The target is a Brassicaceae protein of the tetratricopeptide-like helical domain superfamily.

Target sequence: MDMSGEGAAVLQRLEDALAVAEAEYLVKEARDVRLIIAQIHILQKNIDEALKSYEQLTKEDPKDFRPYLCSETTSIFGMIVNHK

Starting binder: MSFLEEIIELLKEMANSDPDDAIDIMEEILKLLKENADPDSIAIKQVRAIMSETFTFLIYQKLATDEDFSISELSEIIKSWRDIEEKIDKLLNN

Predicted complex (target, then binder):
């Protein structure tokens, strides 16, 4: 279950974008980048990291449905991307 | 054909597009949801989640293949995506 160098580079570029959003106090943008990072962890089979990210997002805004829906619909996304 | 079937076809098209074209496709999905969806429908929540995952896949591909894609360009496309998702979320709470 190893992350490729490509995936690590993508995550680093997203972490850089997150740092910029946090430094500029762009709360909504930072949350959106964190959601994308969590979804990429799922794509790379890093389920423990994705669950930590979803748990954090749920605590920050319990009314935001995105973390709950993304964790439930990941298999449907795979079907759409693979045209199955 | 139901509007959900049209949205599924748009999601397939989106999955094969670049991020800028994906924004246009997401606007079309929003329009179909506005015109057709029952505010109490679980379908809006499911479409929104699938759309987010599809967009994430496109961002991953862009960052993996285009080293010159800047943080500024990334921030702009994420903002456009967020604006569309906010409008979809308003359909659930109206």
């Amino acid at each position: 279950m190893d992350m490729s160098g490509e995936g690590a580079a993508v995550l680093q570029r997203l972490e850089d974008a997150l740092a910029v959003a946090e430094a500029e106090y762009l709360v909504k943008e930072a949350r959106d980048v964190r959601l994308i990072i969590a979804q990429i962890h799922i794509l790379q089979k890093n389920i423990d990291e994705a669950l930590k990210s979803y748990e954090q997002l749920t605590k920050e805004d319990p009314k935001d449905f995105r973390p709950y829906l993304c964790s439930e619909t990941t298999s449907i996304f795979g079907m759409i991307v693979n045209h199955k | 054909m139901s509007f959900l079937e049209e949205i599924i076809e748009l999601l397939k098209e989106m999955a094969n597009s670049d991020p800028d074209d994906a924004i246009d496709i997401m606007e079309e999905i929003l329009k179909l949801l506005k015109e057709n969806a029952d505010p109490d429908s679980i379908a809006i929540k499911q479409v929104r989640a699938i759309m987010s995952e599809t967009f994430t896949f496109l961002i991953y591909q862009k960052l993996a293949t285009d080293e010159d894609f800047s943080i500024s360009e990334l921030s702009e496309i994420i903002k456009s995506w967020r604006d569309i998702e906010e409008k979809i979320d308003k359909l659930l709470n109206n």

Every structure and binding outcome here is a computed prediction, and none has been measured.

## Trial 1: Y60M

Y60M, in the binder's third helix, brings a predicted loss against the starting design. A flexible thioether replaces an aromatic ring with a hydroxyl. Neither design can be placed reliably on the target, so contacts cannot explain the difference. The starting design remains the current lead.

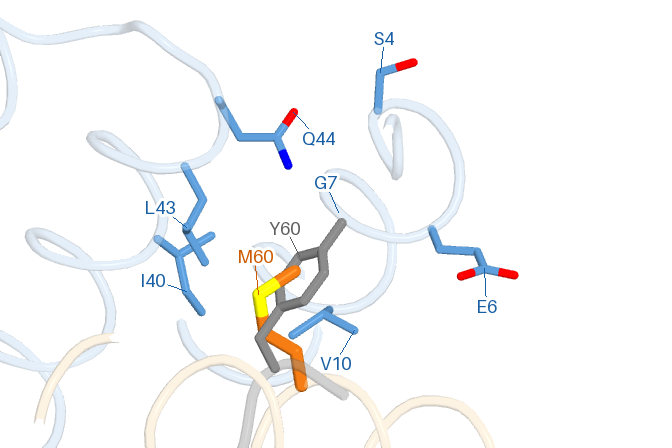
Y60M near target V10, I40, L43 and Q44, with the old side chain gray, the new one orange and target residues blue, as in all close-ups. Throughout, dashed lines are the polar contacts of just the one model drawn; the discussion ignores those that don't recur across predictions.

## Trial 2: N16L+T56Y

N16L+T56Y gives a predicted loss. It makes a polar site in helix 1 hydrophobic and puts a bulky ring in helix 3. The binder's position stays uncertain, and neither change can be blamed individually. Both are dropped.

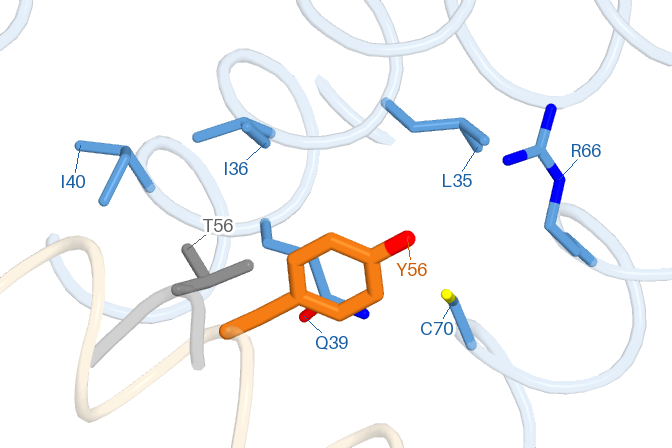
T56Y near target I36, Q39 and I40.

## Trial 3: A49L+R82I

With A49L+R82I, the result is a predicted loss. The pair enlarges a small side chain in helix 3 and removes a positive charge from helix 4. There is no dependable interface to interpret, and the current lead stands.

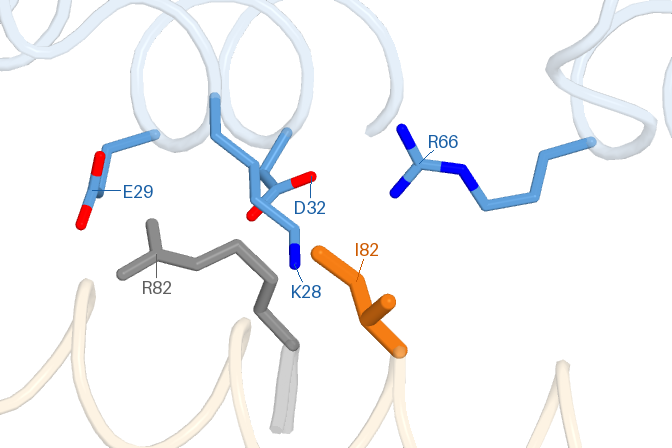
R82I near target K28, E29, D32 and R66.

## Trial 4: K12I

K12I yields a predicted gain and becomes the current lead. The binder now has a credible placement, with I12 in helix 1 resting against target H83. A branched hydrocarbon plausibly suits the face of that histidine ring better than a long, charged lysine, although the earlier lysine contacts are unknown.

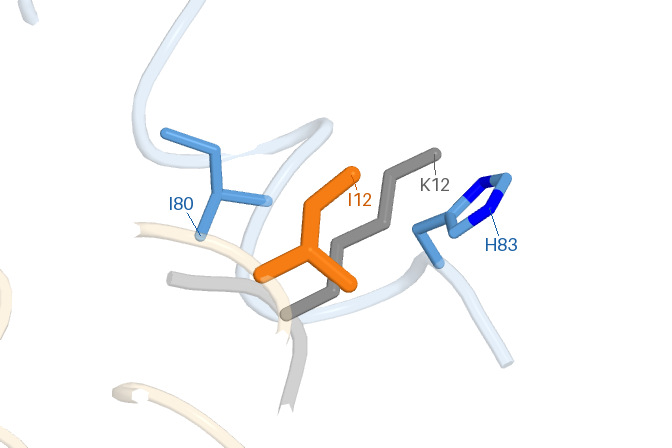
K12I beside target I80 and H83.

## Trial 5: T56L

T56L causes a large predicted loss and is discarded. Binder T56 sits against target I36, Q39 and I40 and hydrogen-bonds to Q39. With leucine, the model no longer settles on a binding arrangement. Leucine is larger and lacks a hydroxyl, suggesting a tight, partly polar site, which would also fit the earlier loss involving tyrosine.

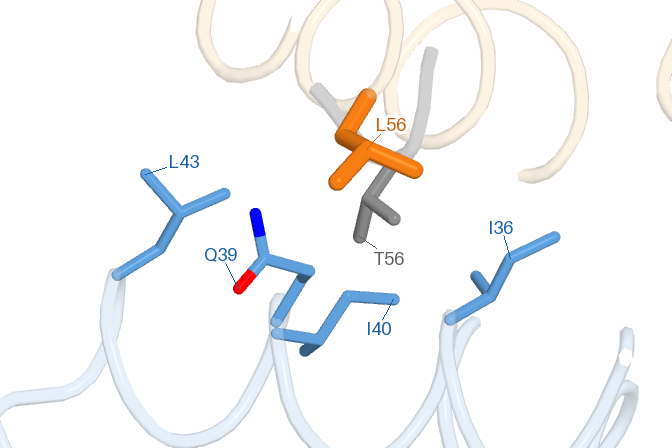
T56L among target I36, Q39, I40 and L43.

## Trial 6: R48E+E53P

For R48E+E53P, the predicted loss is large. Binder R48 forms a salt bridge with target D64 and touches F65 and R66, while binder E53 lies against target F77. The variant has no reliable placement. Reversing the charge could repel D64, and proline could distort helix 3, but their effects cannot be separated. Neither is kept.

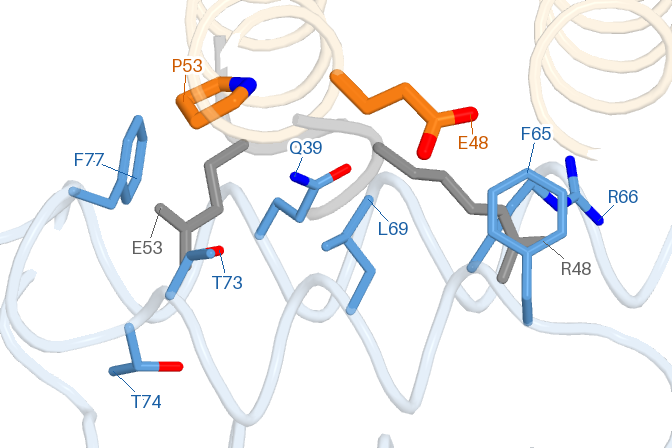
R48E+E53P near target F65, R66, T73 and F77.

## Trial 7: L63I+I78L

L63I+I78L leads to a large predicted loss and is set aside. Binder L63, in helix 3, meets target V10, R13 and L14, and binder I78, in helix 4, meets target D32 and I36. Both changes only move a branch point, yet the docking becomes uncertain. Shape apparently matters at one or both sites.

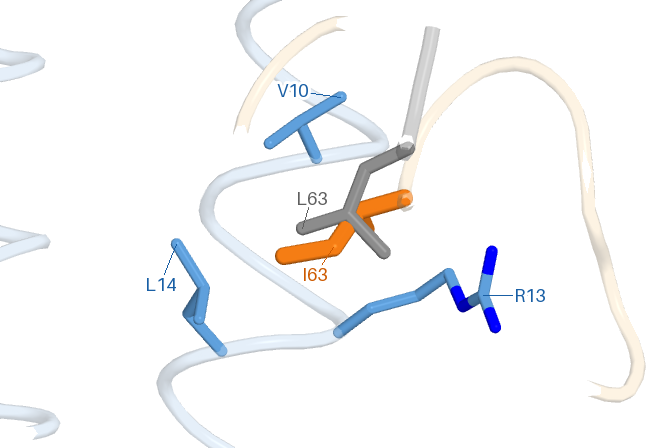
L63I beside target V10, R13 and L14.

## Trial 8: F69V+W81E

A large predicted loss follows F69V+W81E, so the current lead stays. Binder F69, in a loop, has a backbone hydrogen bond with target R13, and binder W81, in helix 4, covers target D32, I36 and R66. The variant lacks a trustworthy interface. Trading tryptophan's broad ring for an acid beside D32 is a plausible cause, though F69V may contribute.

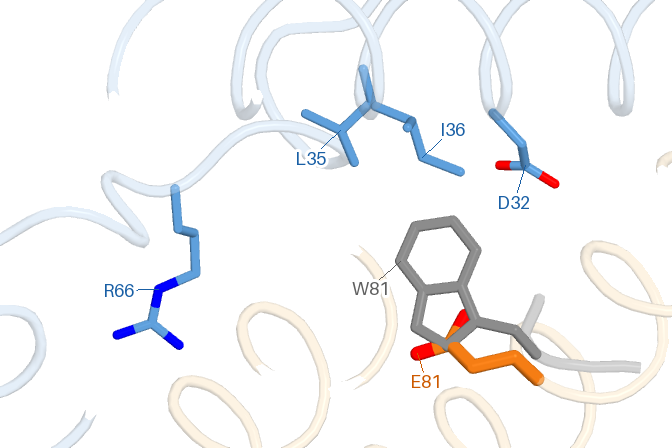
W81E near target D32, L35, I36 and R66.

## Trial 9: F55M

F55M results in a large predicted loss and is not kept. Binder F55 only grazes target I36, yet methionine leaves the whole placement in doubt. So light a contact does not explain the result. The ring may instead help hold helix 3 in position within the binder.

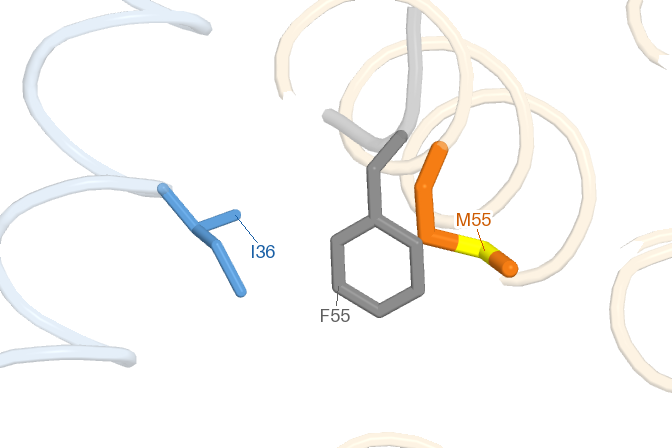
F55M beside target I36.

## Trial 10: L92Q

L92Q leaves predicted binding essentially unchanged, and the current lead is retained. Binder L92, near the end of helix 4, touches target F65, whereas glutamine makes no consistent contact. Elsewhere, binder A49 and Y60 reach target T73 and M1, while binder I12 and K45 leave target H83 and F65. These peripheral contacts seem exchangeable, which cautions against crediting I12's benefit to H83 alone.

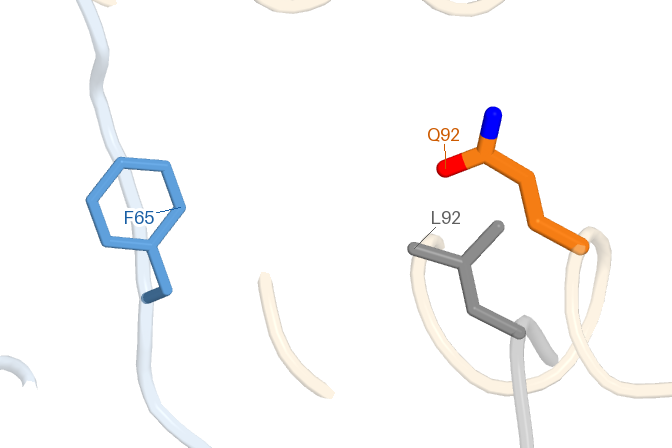
L92Q beside target F65.

## Trial 11: R48I

R48I produces a large predicted loss and is dropped. Isoleucine cannot make binder R48's salt bridge to target D64, has less reach toward F65 and R66, and leaves the complex poorly defined. Arginine carries the same charge as nearby target R66, but its length and charge together appear to outweigh that repulsion, consistent with the loss involving R48E.

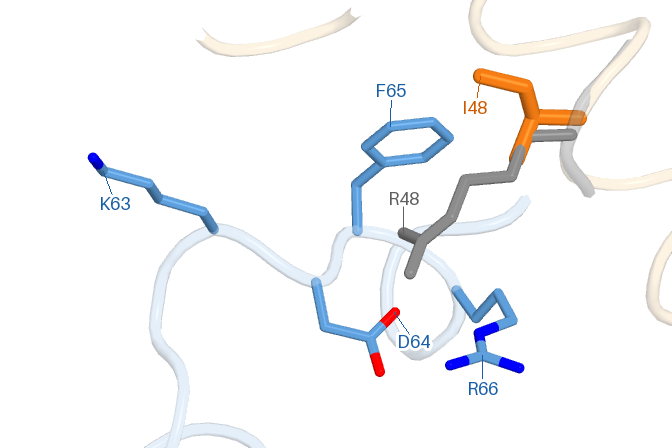
R48I, laid onto the earlier design's pose, near target D64, F65 and R66.

## Trial 12: T56S+F69Y

T56S+F69Y delivers a predicted gain, and both changes enter the current lead. Binder S56 keeps threonine's contacts with target I36 and Q39, including the hydrogen bond to Q39, but no longer touches I40. Binder Y69 preserves the backbone hydrogen bond with target R13, and binder I59 now reaches target I36.

A smaller residue at 56 may let helix 3 sit more snugly, in keeping with the leucine and tyrosine results. The credit still belongs to the pair.

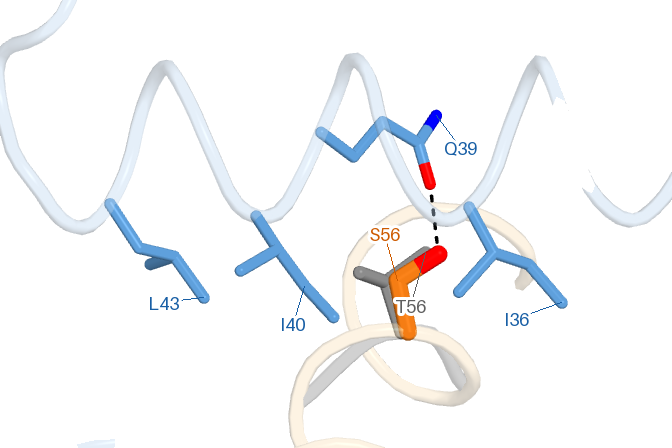
T56S among target I36, Q39, I40 and L43.

## Trial 13: E53Q

E53Q earns a predicted gain and is carried forward. Both side chains lie against target F77, but glutamine offers nearly the same shape without the charge, probably making it easier to bury beside an aromatic ring. Binder S52 and W81 gain contact with target R66, and W81 also with L35, while binder R48 leaves target F65.

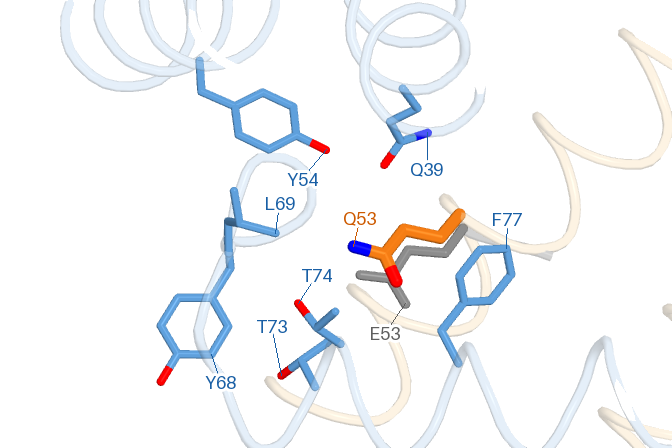
E53Q near target Q39, T73, T74 and F77.

## Trial 14: I78N

With I78N comes a large predicted loss, and the current lead holds. Binder I78 fits against target D32 and I36, whereas asparagine offers only a hydrogen bond to D32. Binder F55 and W81 also lose target I36 and L35, respectively. Although binder Q53 gains a hydrogen bond to the backbone of target C70, the new polar contacts apparently cannot replace the hydrophobic fit.

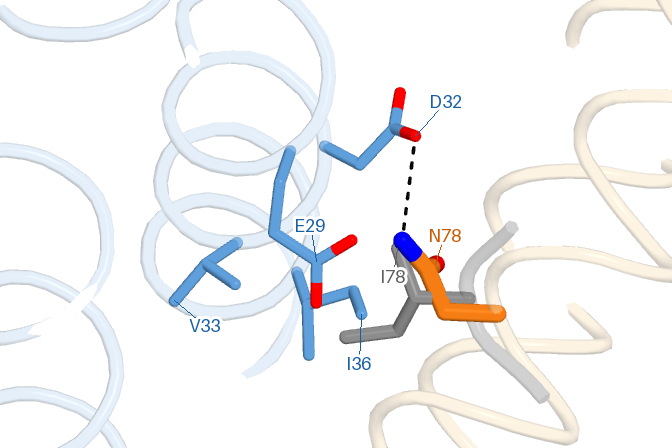
I78N near target E29, D32, V33 and I36.

## Trial 15: L63I

On its own, L63I gives a large predicted loss and is discarded. Like leucine, isoleucine touches target V10, R13 and L14 and keeps the backbone hydrogen bond with R13, so the local contacts do not explain the outcome.

Farther away, binder Q46, S52 and F55 lose target E72, R66 and I36, respectively, while binder Q53 gains hydrogen bonds to target T73 and T74. Branching closer to the backbone may shift helix 3, which could also account for the loss in trial 7.

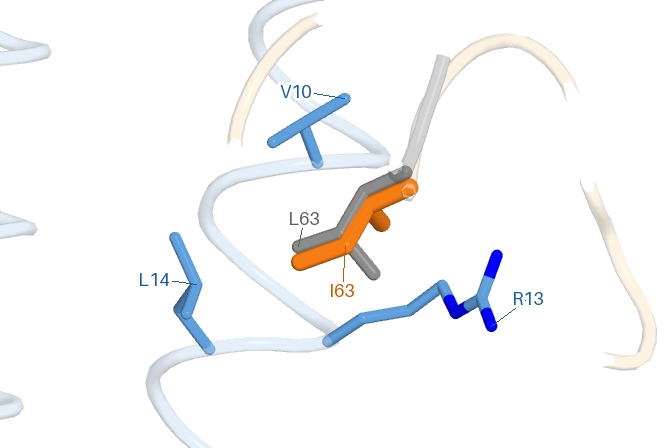
L63I against target V10, R13 and L14.

## Trial 16: Q46I

Q46I makes for a predicted gain and joins the current lead. Binder Q46, in helix 3, hydrogen-bonds to target E72, while isoleucine just brushes target L69 and T73. Binder A15 and A49 now meet target V81 and L69, and binder Q53 hydrogen-bonds to target T73.

The salt bridge from binder R48 to target D64 disappears, as do binder S52's contacts with target Q39 and R66. The benefit may come from a broader resettling onto nonpolar surface, and that salt bridge appears dispensable here.

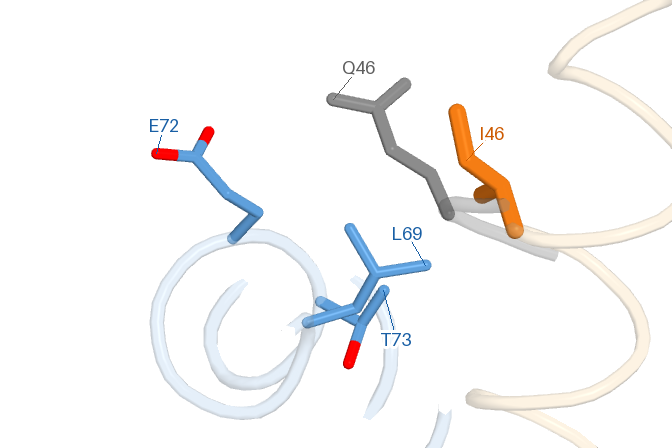
Q46I near target L69, E72 and T73.

## Trial 17: E67G

E67G ends in a large predicted loss and is not adopted. Either residue at this binder loop position makes only glancing contact with target R13. However, binder I59 loses target L14, and binder L74 loses L14 and A17, despite new hydrogen bonds from binder serines to target Q39 and E29. Glycine may loosen the loop that aligns helices 3 and 4, and it also removes a negative charge near R13.

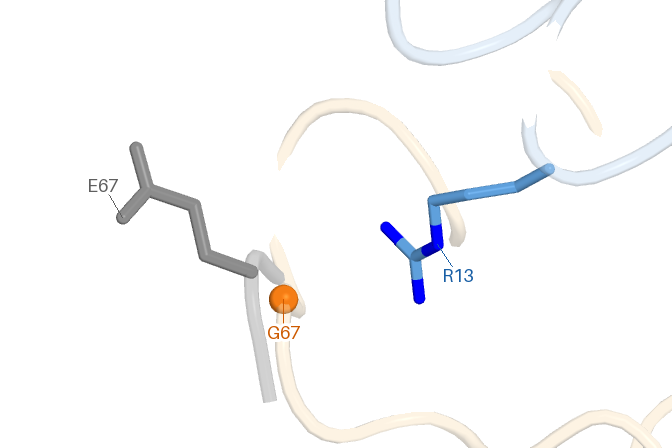
E67G beside target R13.

## What the target wants

The best design carries K12I+Q46I+E53Q+T56S+F69Y. It shows a large predicted gain over the start, with a confidently modelled interface.

Final binder: MSFLEEIIELLIEMANSDPDDAIDIMEEILKLLKENADPDSIAIKIVRAIMSQTFSFLIYQKLATDEDYSISELSEIIKSWRDIEEKIDKLLNN

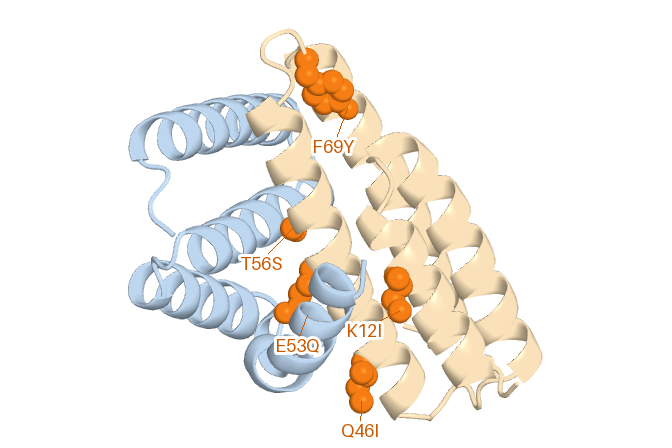
The final complex, with the target pale blue, the binder pale orange and side chains that differ from the start shown as orange spheres.

The predictions favor a broad hydrophobic face centred on binder helix 3. F55 and I59 meet target I36, F57 meets target L43, F77 and V81, Y60 meets target V10, I40 and L43, and leucine at 63 fits target V10, R13 and L14. Within this face, the preferred residues are small and polar at binder 56, beside target Q39, and a neutral amide at binder 53, beside target T73 and F77.

Nonpolar side chains are favored on the flanks too: binder I12 by target I80 and H83, I46 near target L69, L74 on target L14 and A17, I78 on target V33, and W81 on target I36. Around the rim, binder K79, R82, E85 and E86 form modelled salt bridges with target E29, D32, R66 and K28, respectively, though none was tested alone. Arginine remains preferred at binder 48, and the binder loop makes backbone hydrogen bonds with target R13.

The predictions argue against bulk at binder 56, methionine at 55 or 60, isoleucine at 48 or 63, asparagine at 78 and glycine at 67. Across these trials, they tend to favor a close nonpolar fit over extra hydrogen bonds.